# Changes to a nanobody against ribosomal protein mS25

The target is small ribosomal subunit protein mS25 from Pocilloporidae.

Target sequence: MNIHSGKIGRYAVQKTIEHLKRCNVVLDQNVKEMRINIPKPEPRGAERFFYENVPQLKFKNPHVEFSGSQNQSEQAELLIKFSDERQERILLAEKEPSQIMQEVVKNAAATSSSE

Starting nanobody, numbered sequentially along its chain: QVQLVESGGGLVQAGGSLRLSCAASGLLFSINNMAWFRRAPGKEREFVAAIDWIGDGTYYADSVKGRFTISRDHAKNTVSLQMNSLRPEDTAVYYCAAGSASRLTPEALVSGYSYWGQGTRVTVSA

Predicted starting complex, target first:
């Protein structure tokens, strides 16, 4: 349920334990940090991904530090930093949450069997 | 870019109550633990209370336990501190802070906060 009084209020319910536990994405142990930038006006898919899926990733992957910003001088992006200083960048504009998650999996998921 | 804004400070007599509030952006609020710290005149900043990013875990300094209550409102992106049975030694500037630790260990309760408000002054007269 979304609360009409503001963007942030409408996504507060997405942090229920049931919702958080639905995520099957295990990030590689060498992932250190994920930083998401969503400048205004927020791309709809990026906004949804942030409020619905980033909490799931954080819940499932406590070894990873997550942070968010709305820096207008940077594009809508998810920056993934690895322990060996490697970085991967996922552009978020005009993508749906499922597309963003597929790119997260492609770039950062643990290489265990597909269970 | 990202801001924390405290409100609700003021002057109150000992034994009284105040409620502090801290407004945060949703990007900061949704994935971070929130805490209150305070700094009394001539002293270092000290931890007061914290609430984890999920909202289930709350933690208090011994000096305020039973008197202060931290809560968060996910719909309004605010964290609040209800302060009851106030004492003169509670006089301080109170700061809202946000930190990214995944768990609130004892160390994470007092360190690792990257975002800070400017503070709101609480004065408790005898």
């Amino acid at each position: 349920m979304n609360i009409h009084s503001g963007k942030i209020g409408r996504y507060a319910v997405q942090k229920t334990i049931e919702h958080l536990k639905r995520c099957n994405v295990v990030l590689d142990q060498n992932v250190k940090e994920m930083r998401i930038n969503i400048p205004k006006p927020e791309p709809r898919g990026a906004e949804r991904f942030f409020y619905e899926n980033v909490p799931q990733l954080k819940f499932k992957n406590p070894h990873v530090e997550f942070s968010g910003s709305q820096n207008q001088s940077e594009q809508a992006e998810l920056l993934i930093k690895f322990s060996d200083e490697r970085q991967e960048r996922i552009l978020l504009a005009e993508k749906e949450p499922s597309q963003i998650m597929q790119e997260v999996v492609k770039n950062a998921a643990a290489t265990s069997s597909s269970e | 870019q990202v801001q924390l804004v405290e409100s609700g400070g003021g002057l109150v007599q000992a034994g009284g109550s105040l409620r502090l509030s801290c407004a945060a952006s949703g990007l900061l609020f949704s994935i971070n633990n929130m805490a209150w710290f305070r700094r009394a005149p001539g002293k270092e900043r000290e931890f007061v209370a914290a609430i984890d990013w999920i909202g289930d875990g709350t933690y208090y300094a011994d000096s305020v336990k039973g008197r202060f209550t931290i809560s968060r409102d996910h719909a309004k992106n605010t964290v609040s501190l209800q302060m009851n049975s106030l004492r003169p030694e509670d006089t301080a500037v109170y700061y809202c802070a946000a930190g990214s630790a995944s768990r609130l260990t004892p160390e994470a309760l007092v360190s690792g906060y990257s975002y800070w408000g400017q503070g709101t002054r609480v004065t408790v007269s005898a």

All structures and binding effects here are model predictions, and experiments might show something different.

## Trial 1: S30I, D56G and A101G

With S30I, D56G and A101G, predicted affinity rises over the starting design. In CDR1, Ile30 keeps serine's contacts with target Phe50 and Tyr51, and adds packing and a backbone hydrogen bond with target Lys15. A larger nonpolar side chain plausibly suits those aromatic rings.

In CDR2, Gly56 loses a glancing contact with target Ile17, while CDR3 position 101 still just grazes target Lys58. No change can be credited alone, and all three enter the baseline, the best design so far.

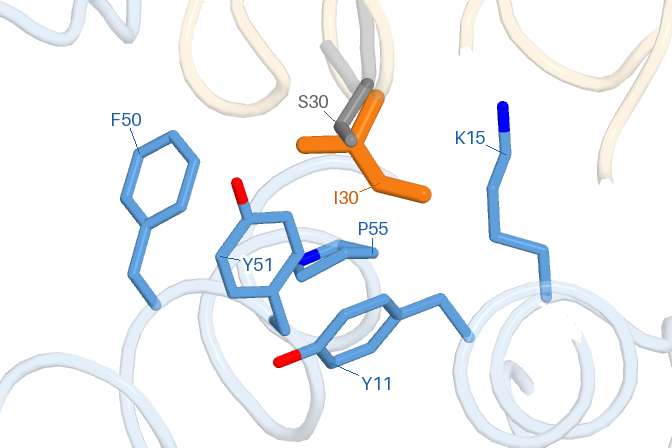
S30I near target Lys15, Phe50 and Tyr51, with the old side chain gray, the new one orange and target residues blue. Here and below, any dashes link polar atoms that lie close in one sampled model; the description keeps to bonds found in a majority of the models.

## Trial 2: I31Y, W53I and S102Y

The modelled interaction gets much weaker with I31Y, W53I and S102Y. In the baseline, Ile31 rests against target Phe50, Phe66 and Ser67, CDR2's Trp53 covers target Lys15, Pro55, Lys58 and Phe59, and CDR3's Ser102 meets target Pro62. The variant cannot be placed reliably and is dropped. The tyrosines may crowd their sites, while isoleucine lacks tryptophan's broad face.

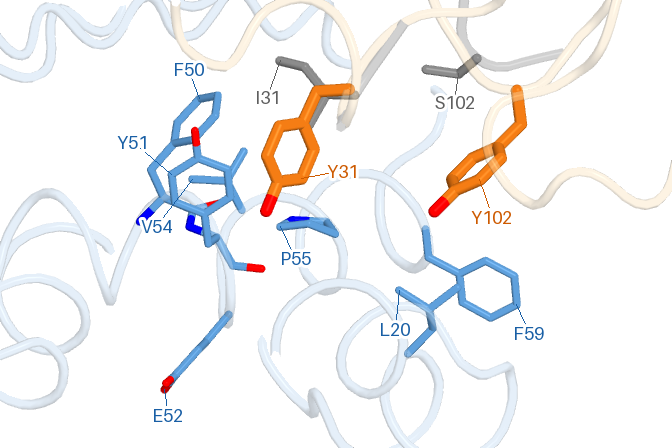
I31Y and S102Y on the baseline pose, with target Phe50, Pro55 and Phe59.

## Trial 3: I31K, W53Y and G101Q

Predicted affinity falls sharply with I31K, W53Y and G101Q, so the baseline stands. No dependable pose emerges. Lys31 would bring a charge beside two target phenylalanines, where shedding water is probably costly, though the smaller ring at binder position 53 or the added bulk at 101 could also contribute.

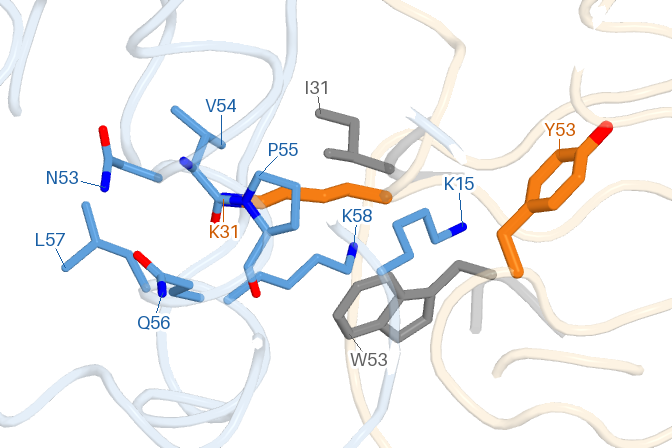
I31K and W53Y on the baseline pose, with target Val54, Pro55 and Lys58.

## Trial 4: L27D

L27D alone makes the modelled interaction far weaker. CDR1's Leu27 lies against target Phe50, Ser69 and Gln70, with a backbone hydrogen bond to target Tyr51. Aspartate's placement is uncertain, but a short, charged side chain seems a poor cover for a phenyl ring. Leucine stays.

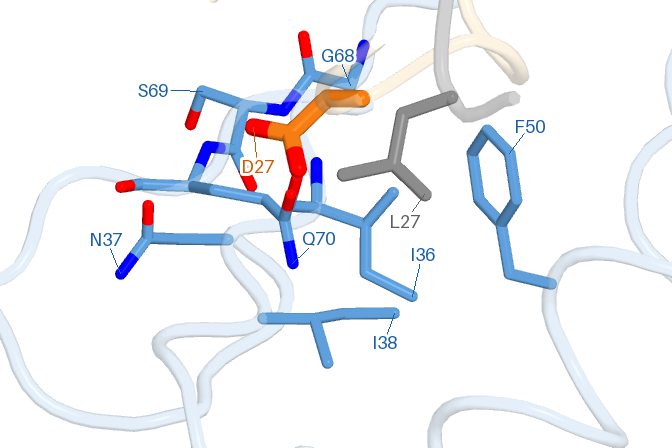
L27D on the baseline pose, with target Phe50, Ser69 and Gln70.

## Trial 5: I30L, D52S and I54P

Together, I30L, D52S and I54P bring a large fall in predicted affinity and are discarded. In the baseline, Ile30 meets target Lys15, Phe50 and Tyr51, CDR2's Ile54 meets target Leu20 and Phe59, and binder Asp52 has no lasting contact. Leucine branches differently and proline restricts the backbone, but without a trustworthy pose the cause remains open.

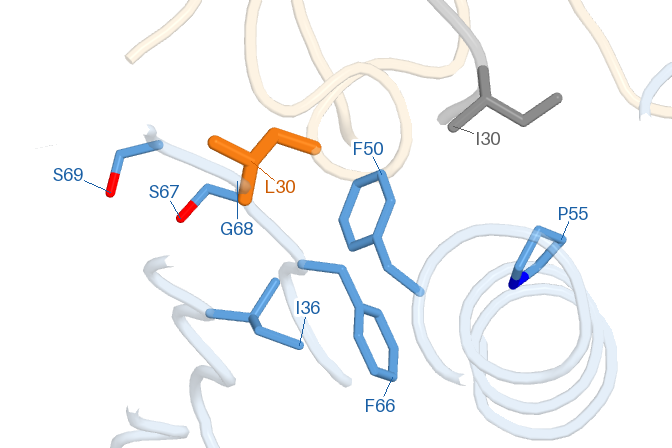
I30L on the baseline pose, with target Phe50, Pro55 and Phe66.

## Trial 6: N32Y

The modelled interaction gets stronger with N32Y, which joins the baseline. CDR1's Asn32 has no steady partner, whereas Tyr32 lies against target Ser67 and hydrogen-bonds to the backbone of target Gly68. Its long, hydroxyl-tipped side chain appears well suited to reaching this strand.

The pose also shifts. Binder Leu27 gives up its packing on target Phe50, Ser69 and Gln70, binder Leu28 settles onto target Ile38 and Phe50, and binder Gly26 forms a backbone-to-backbone hydrogen bond with target Gln70. Some of the gain may come from this rearrangement.

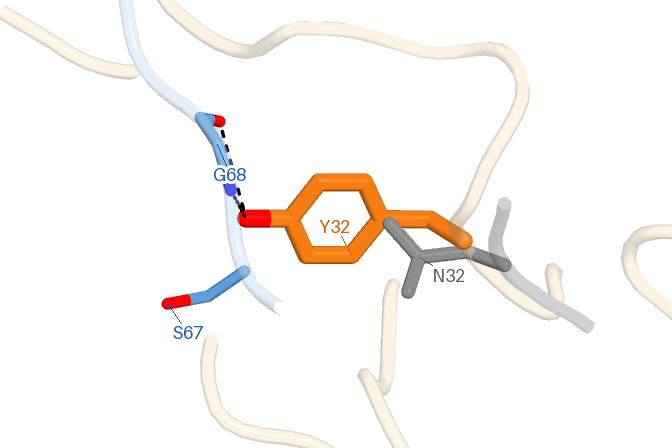
N32Y with target Ser67 and Gly68.

## Trial 7: I54A

With I54A, predicted affinity falls steeply. Binder Ile54 packs against target Leu20 and Phe59, but alanine only brushes Leu20. A lone methyl group is probably too short to cover this hydrophobic patch, and isoleucine is kept.

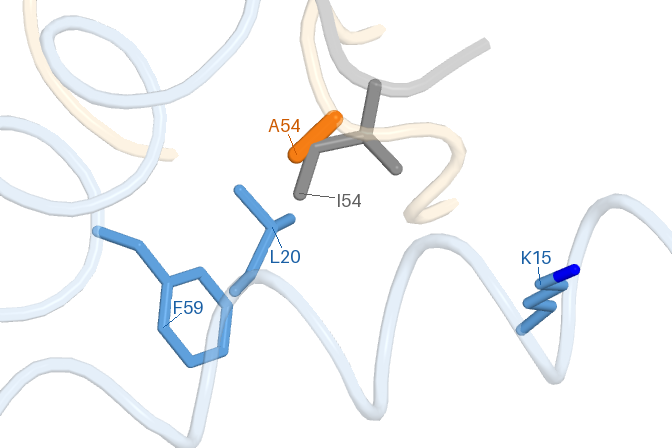
I54A with target Lys15, Leu20 and Phe59.

## Trial 8: G26H

G26H weakens the modelled interaction and is not kept. Binder His26 leans on target Tyr51 in place of glycine's backbone bond to target Gln70. As the pose shifts, binder Leu27 regains target Phe50 and Gln70, while binder Leu28 loses target Ile38, Phe50 and its backbone bond to Gly68. Glycine's flexibility may be what lets CDR1 follow the target strand.

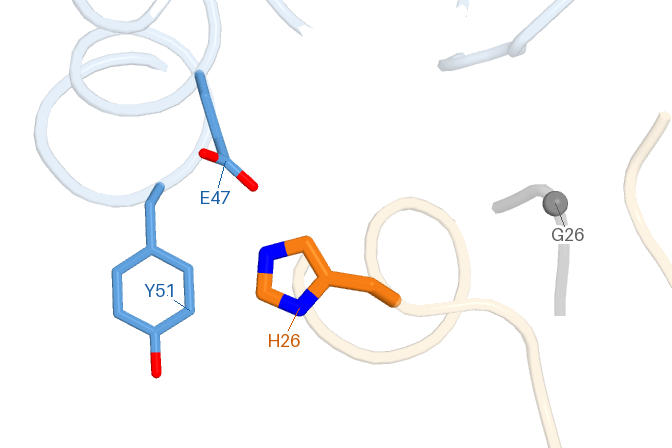
G26H with target Glu47 and Tyr51, the old binder overlaid on the new pose.

## Trial 9: L27S and I30A

A large fall in predicted affinity follows L27S and I30A, leaving the baseline unchanged. Binder Leu27 now only skims target Gly68 and Ser69, whereas binder Ile30 presses on target Val13, Phe50 and Tyr51. Lost packing at position 30 is therefore a reasonable suspect, though the variant's pose is unresolved and neither change is isolated.

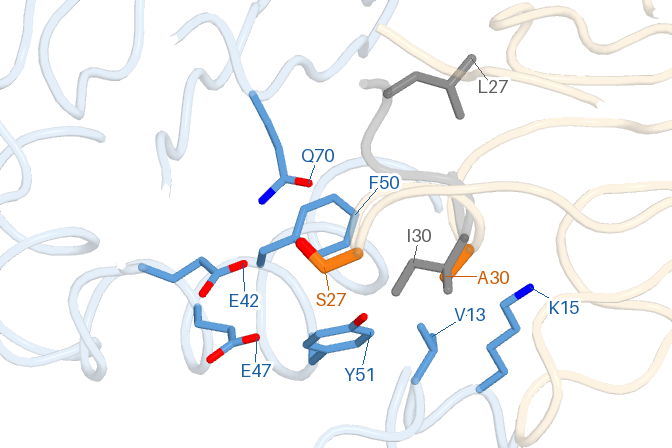
L27S and I30A with target Val13, Phe50, Tyr51 and Gln70.

## Trial 10: I30S and Y32N

Restoring two starting residues through I30S and Y32N makes the modelled interaction much weaker. Ser30 scarcely reaches target Phe50, and Asn32 trades the contacts with target Ser67 and Gly68 for a faint one with Phe66.

In the shifted pose, binder Ile31 gains contacts with target Val54 and Lys58, but binder Gly26 and Ser100 lose their hydrogen bonds to target Gln70 and Glu65, respectively. Ile30 and Tyr32, both retained, seem together to steady the wider interface.

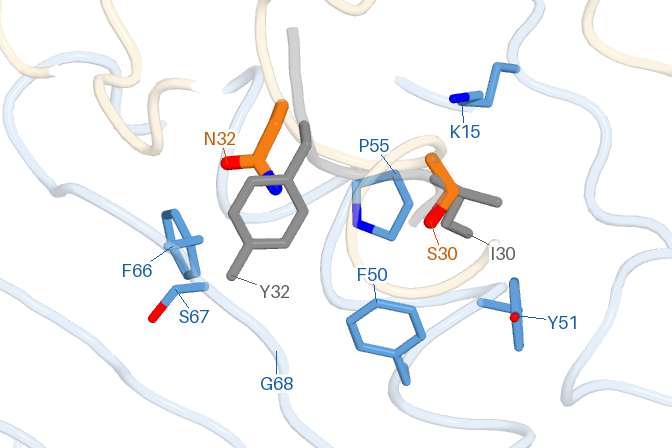
I30S and Y32N with target Phe50, Tyr51, Phe66 and Ser67.

## Trial 11: I31T, W53Y and G101W

Predicted affinity falls far below the baseline with I31T, W53Y and G101W. The new contacts are uncertain. Threonine would put a hydroxyl near target Phe50 and Phe66, tyrosine offers target Pro55 and Phe59 less surface, and tryptophan might disturb binder Gly101's backbone hydrogen bond to target Lys58. None is kept.

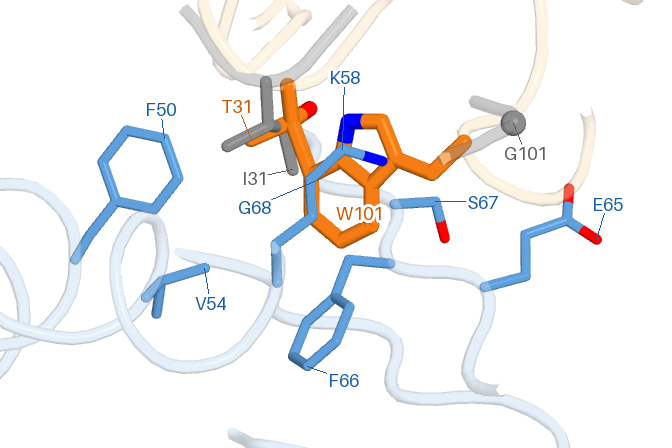
I31T and G101W on the baseline pose, with target Phe50, Lys58 and Phe66.

## Trial 12: L28I

The modelled interaction gets weaker with L28I, so leucine remains. Binder Leu28 contacts target Ile38, Phe50 and Gly68 through Gln70, pairing backbones with Gly68. Isoleucine merely grazes Phe50 and Gly68, and the shifted pose loses binder Gly26's bond to target Gln70 and binder Ser100's packing on target Glu65. Since the two residues are isomers, branching closer to the backbone probably spoils the fit.

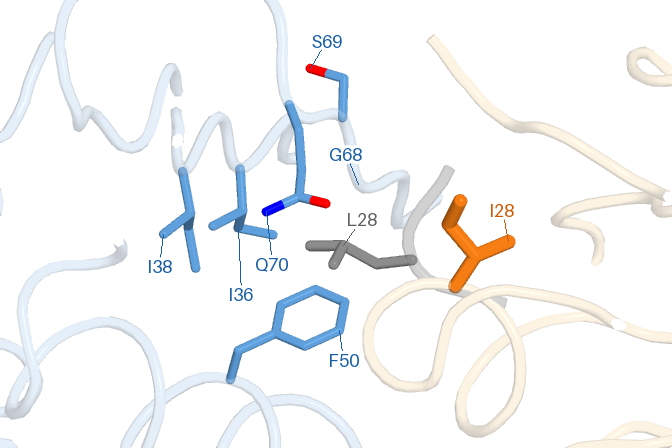
L28I with target Ile38, Phe50 and Gly68.

## Trial 13: L28Y and W53L

L28Y and W53L cause predicted affinity to fall heavily, and both are dropped. No reliable pose is found. Tyrosine may be too large for the space beside target Ile38 and Phe50, while leucine may be too small to span target Pro55, Lys58 and Phe59.

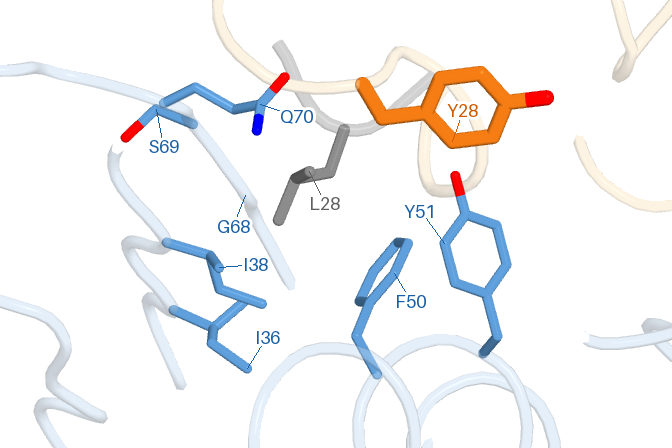
L28Y on the baseline pose, with target Ile38, Phe50 and Gln70.

## Trial 14: G26A, Y32R and G101K

With G26A, Y32R and G101K, the modelled interaction becomes far weaker and the baseline holds. The replaced residues hydrogen-bond to target Gln70, Gly68 and Lys58, respectively. The variant's placement is unclear, but losing two glycines could strain the loops, and target Lys58 could repel the added positive charge.

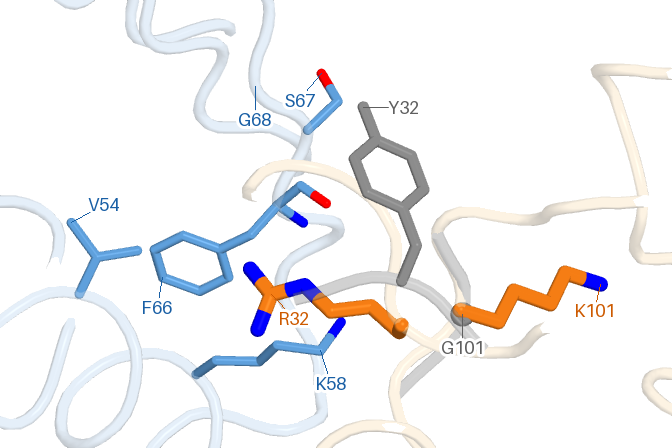
Y32R and G101K on the baseline pose, with target Lys58, Ser67 and Gly68.

## Trial 15: I31Q, Y32T and W53D

Predicted affinity falls greatly with I31Q, Y32T and W53D, which are set aside. Three packing side chains give way to more polar ones, and no convincing pose remains. Poorer coverage of target Phe50, Pro55, Phe59 and Phe66 is a likely reason. Any attraction between binder Asp53 and target Lys58 apparently fails to compensate.

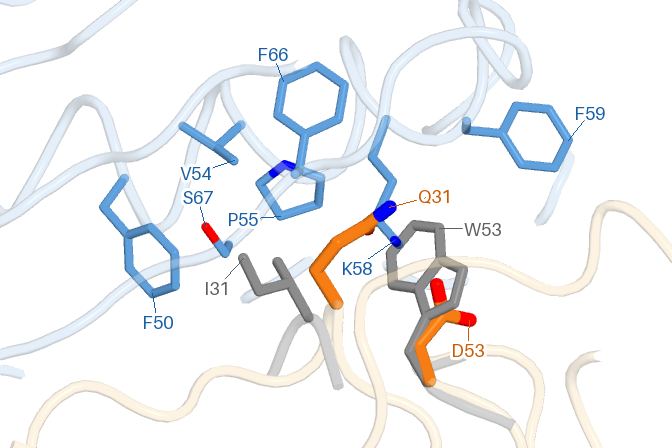
I31Q and W53D on the baseline pose, with target Phe50, Lys58 and Phe59.

## Trial 16: V110T and S111R

V110T and S111R strengthen the modelled interaction and enter the baseline. Both CDR3 positions become more polar, but neither has a steady target contact before or after. The contacts do not explain this gain.

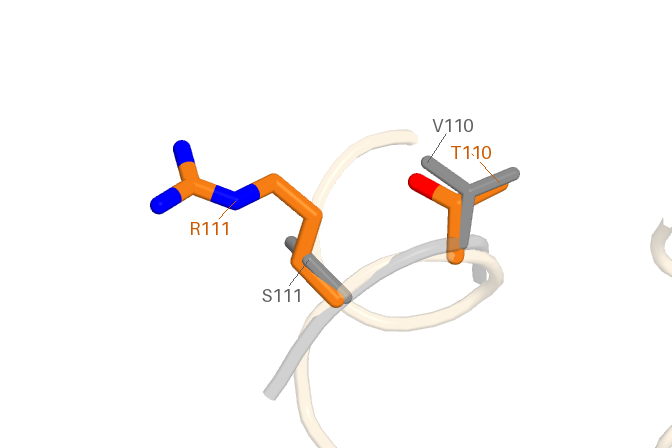
V110T and S111R, with no target residue close enough to draw.

## Trial 17: L28R, I30L and Y32R

With L28R, I30L and Y32R, predicted affinity falls a long way, and none is adopted. The variant has no well-defined pose. Arg28 would put a charge beside target Ile38 and Phe50, Leu30 would reshape packing on target Phe50 and Tyr51, and Arg32 would remove the ring lying against target Ser67. Any of these could contribute.

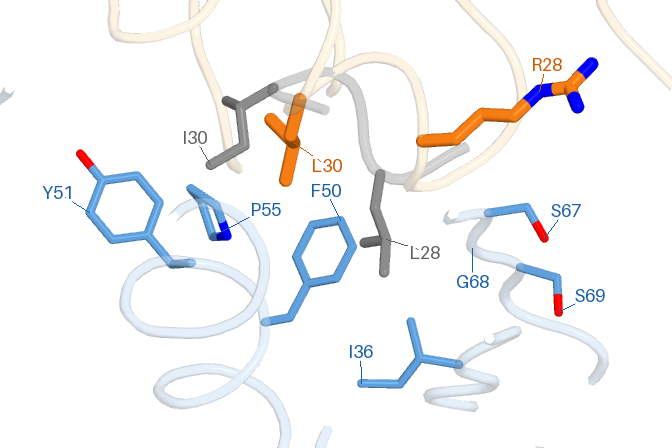
L28R and I30L with target Phe50, Tyr51 and Gly68.

## The final design

The best design carries S30I, N32Y, D56G, A101G, V110T and S111R. Its predicted affinity is far above the starting nanobody's, and its interface is modelled with confidence.

Final sequence: QVQLVESGGGLVQAGGSLRLSCAASGLLFIIYNMAWFRRAPGKEREFVAAIDWIGGGTYYADSVKGRFTISRDHAKNTVSLQMNSLRPEDTAVYYCAAGSGSRLTPEALTRGYSYWGQGTRVTVSA

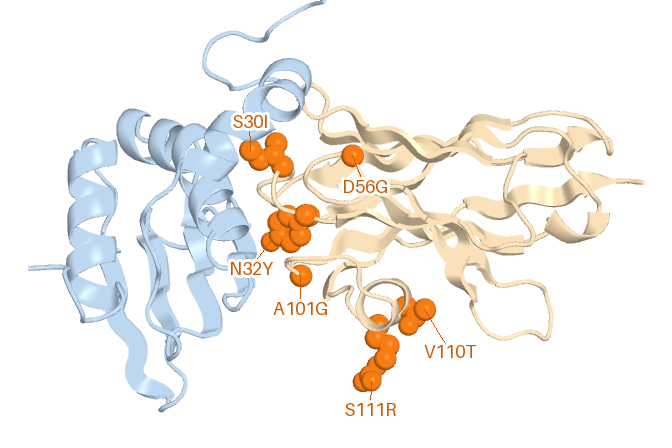
The final complex, with the target pale blue, the binder pale orange and side chains that differ from the start as orange spheres.

## What this target wants from a binder

The predictions favor closely fitted hydrophobic side chains on two target patches. Binder Leu28, Ile30 and Ile31 gather around target Phe50, while the binder's broad Trp53 and aliphatic Ile54 cover the area around target Phe59. Single changes support Leu28 and Ile54 directly, whereas the others are tested only in combination.

They also favor hydrogen bonds to the target backbone at Gly68 and Gln70, made by the binder's flexible Gly26, its Leu28 backbone and its aromatic Tyr32. In CDR3, small Ser100, Gly101 and Ser102 bond to target Lys58, Pro62, Val64 and Glu65.

The predictions argue against shortening binder Ile54 to alanine, moving Leu28's branch point, adding bulk at Gly26, or putting charge into CDR1's hydrophobic stretch.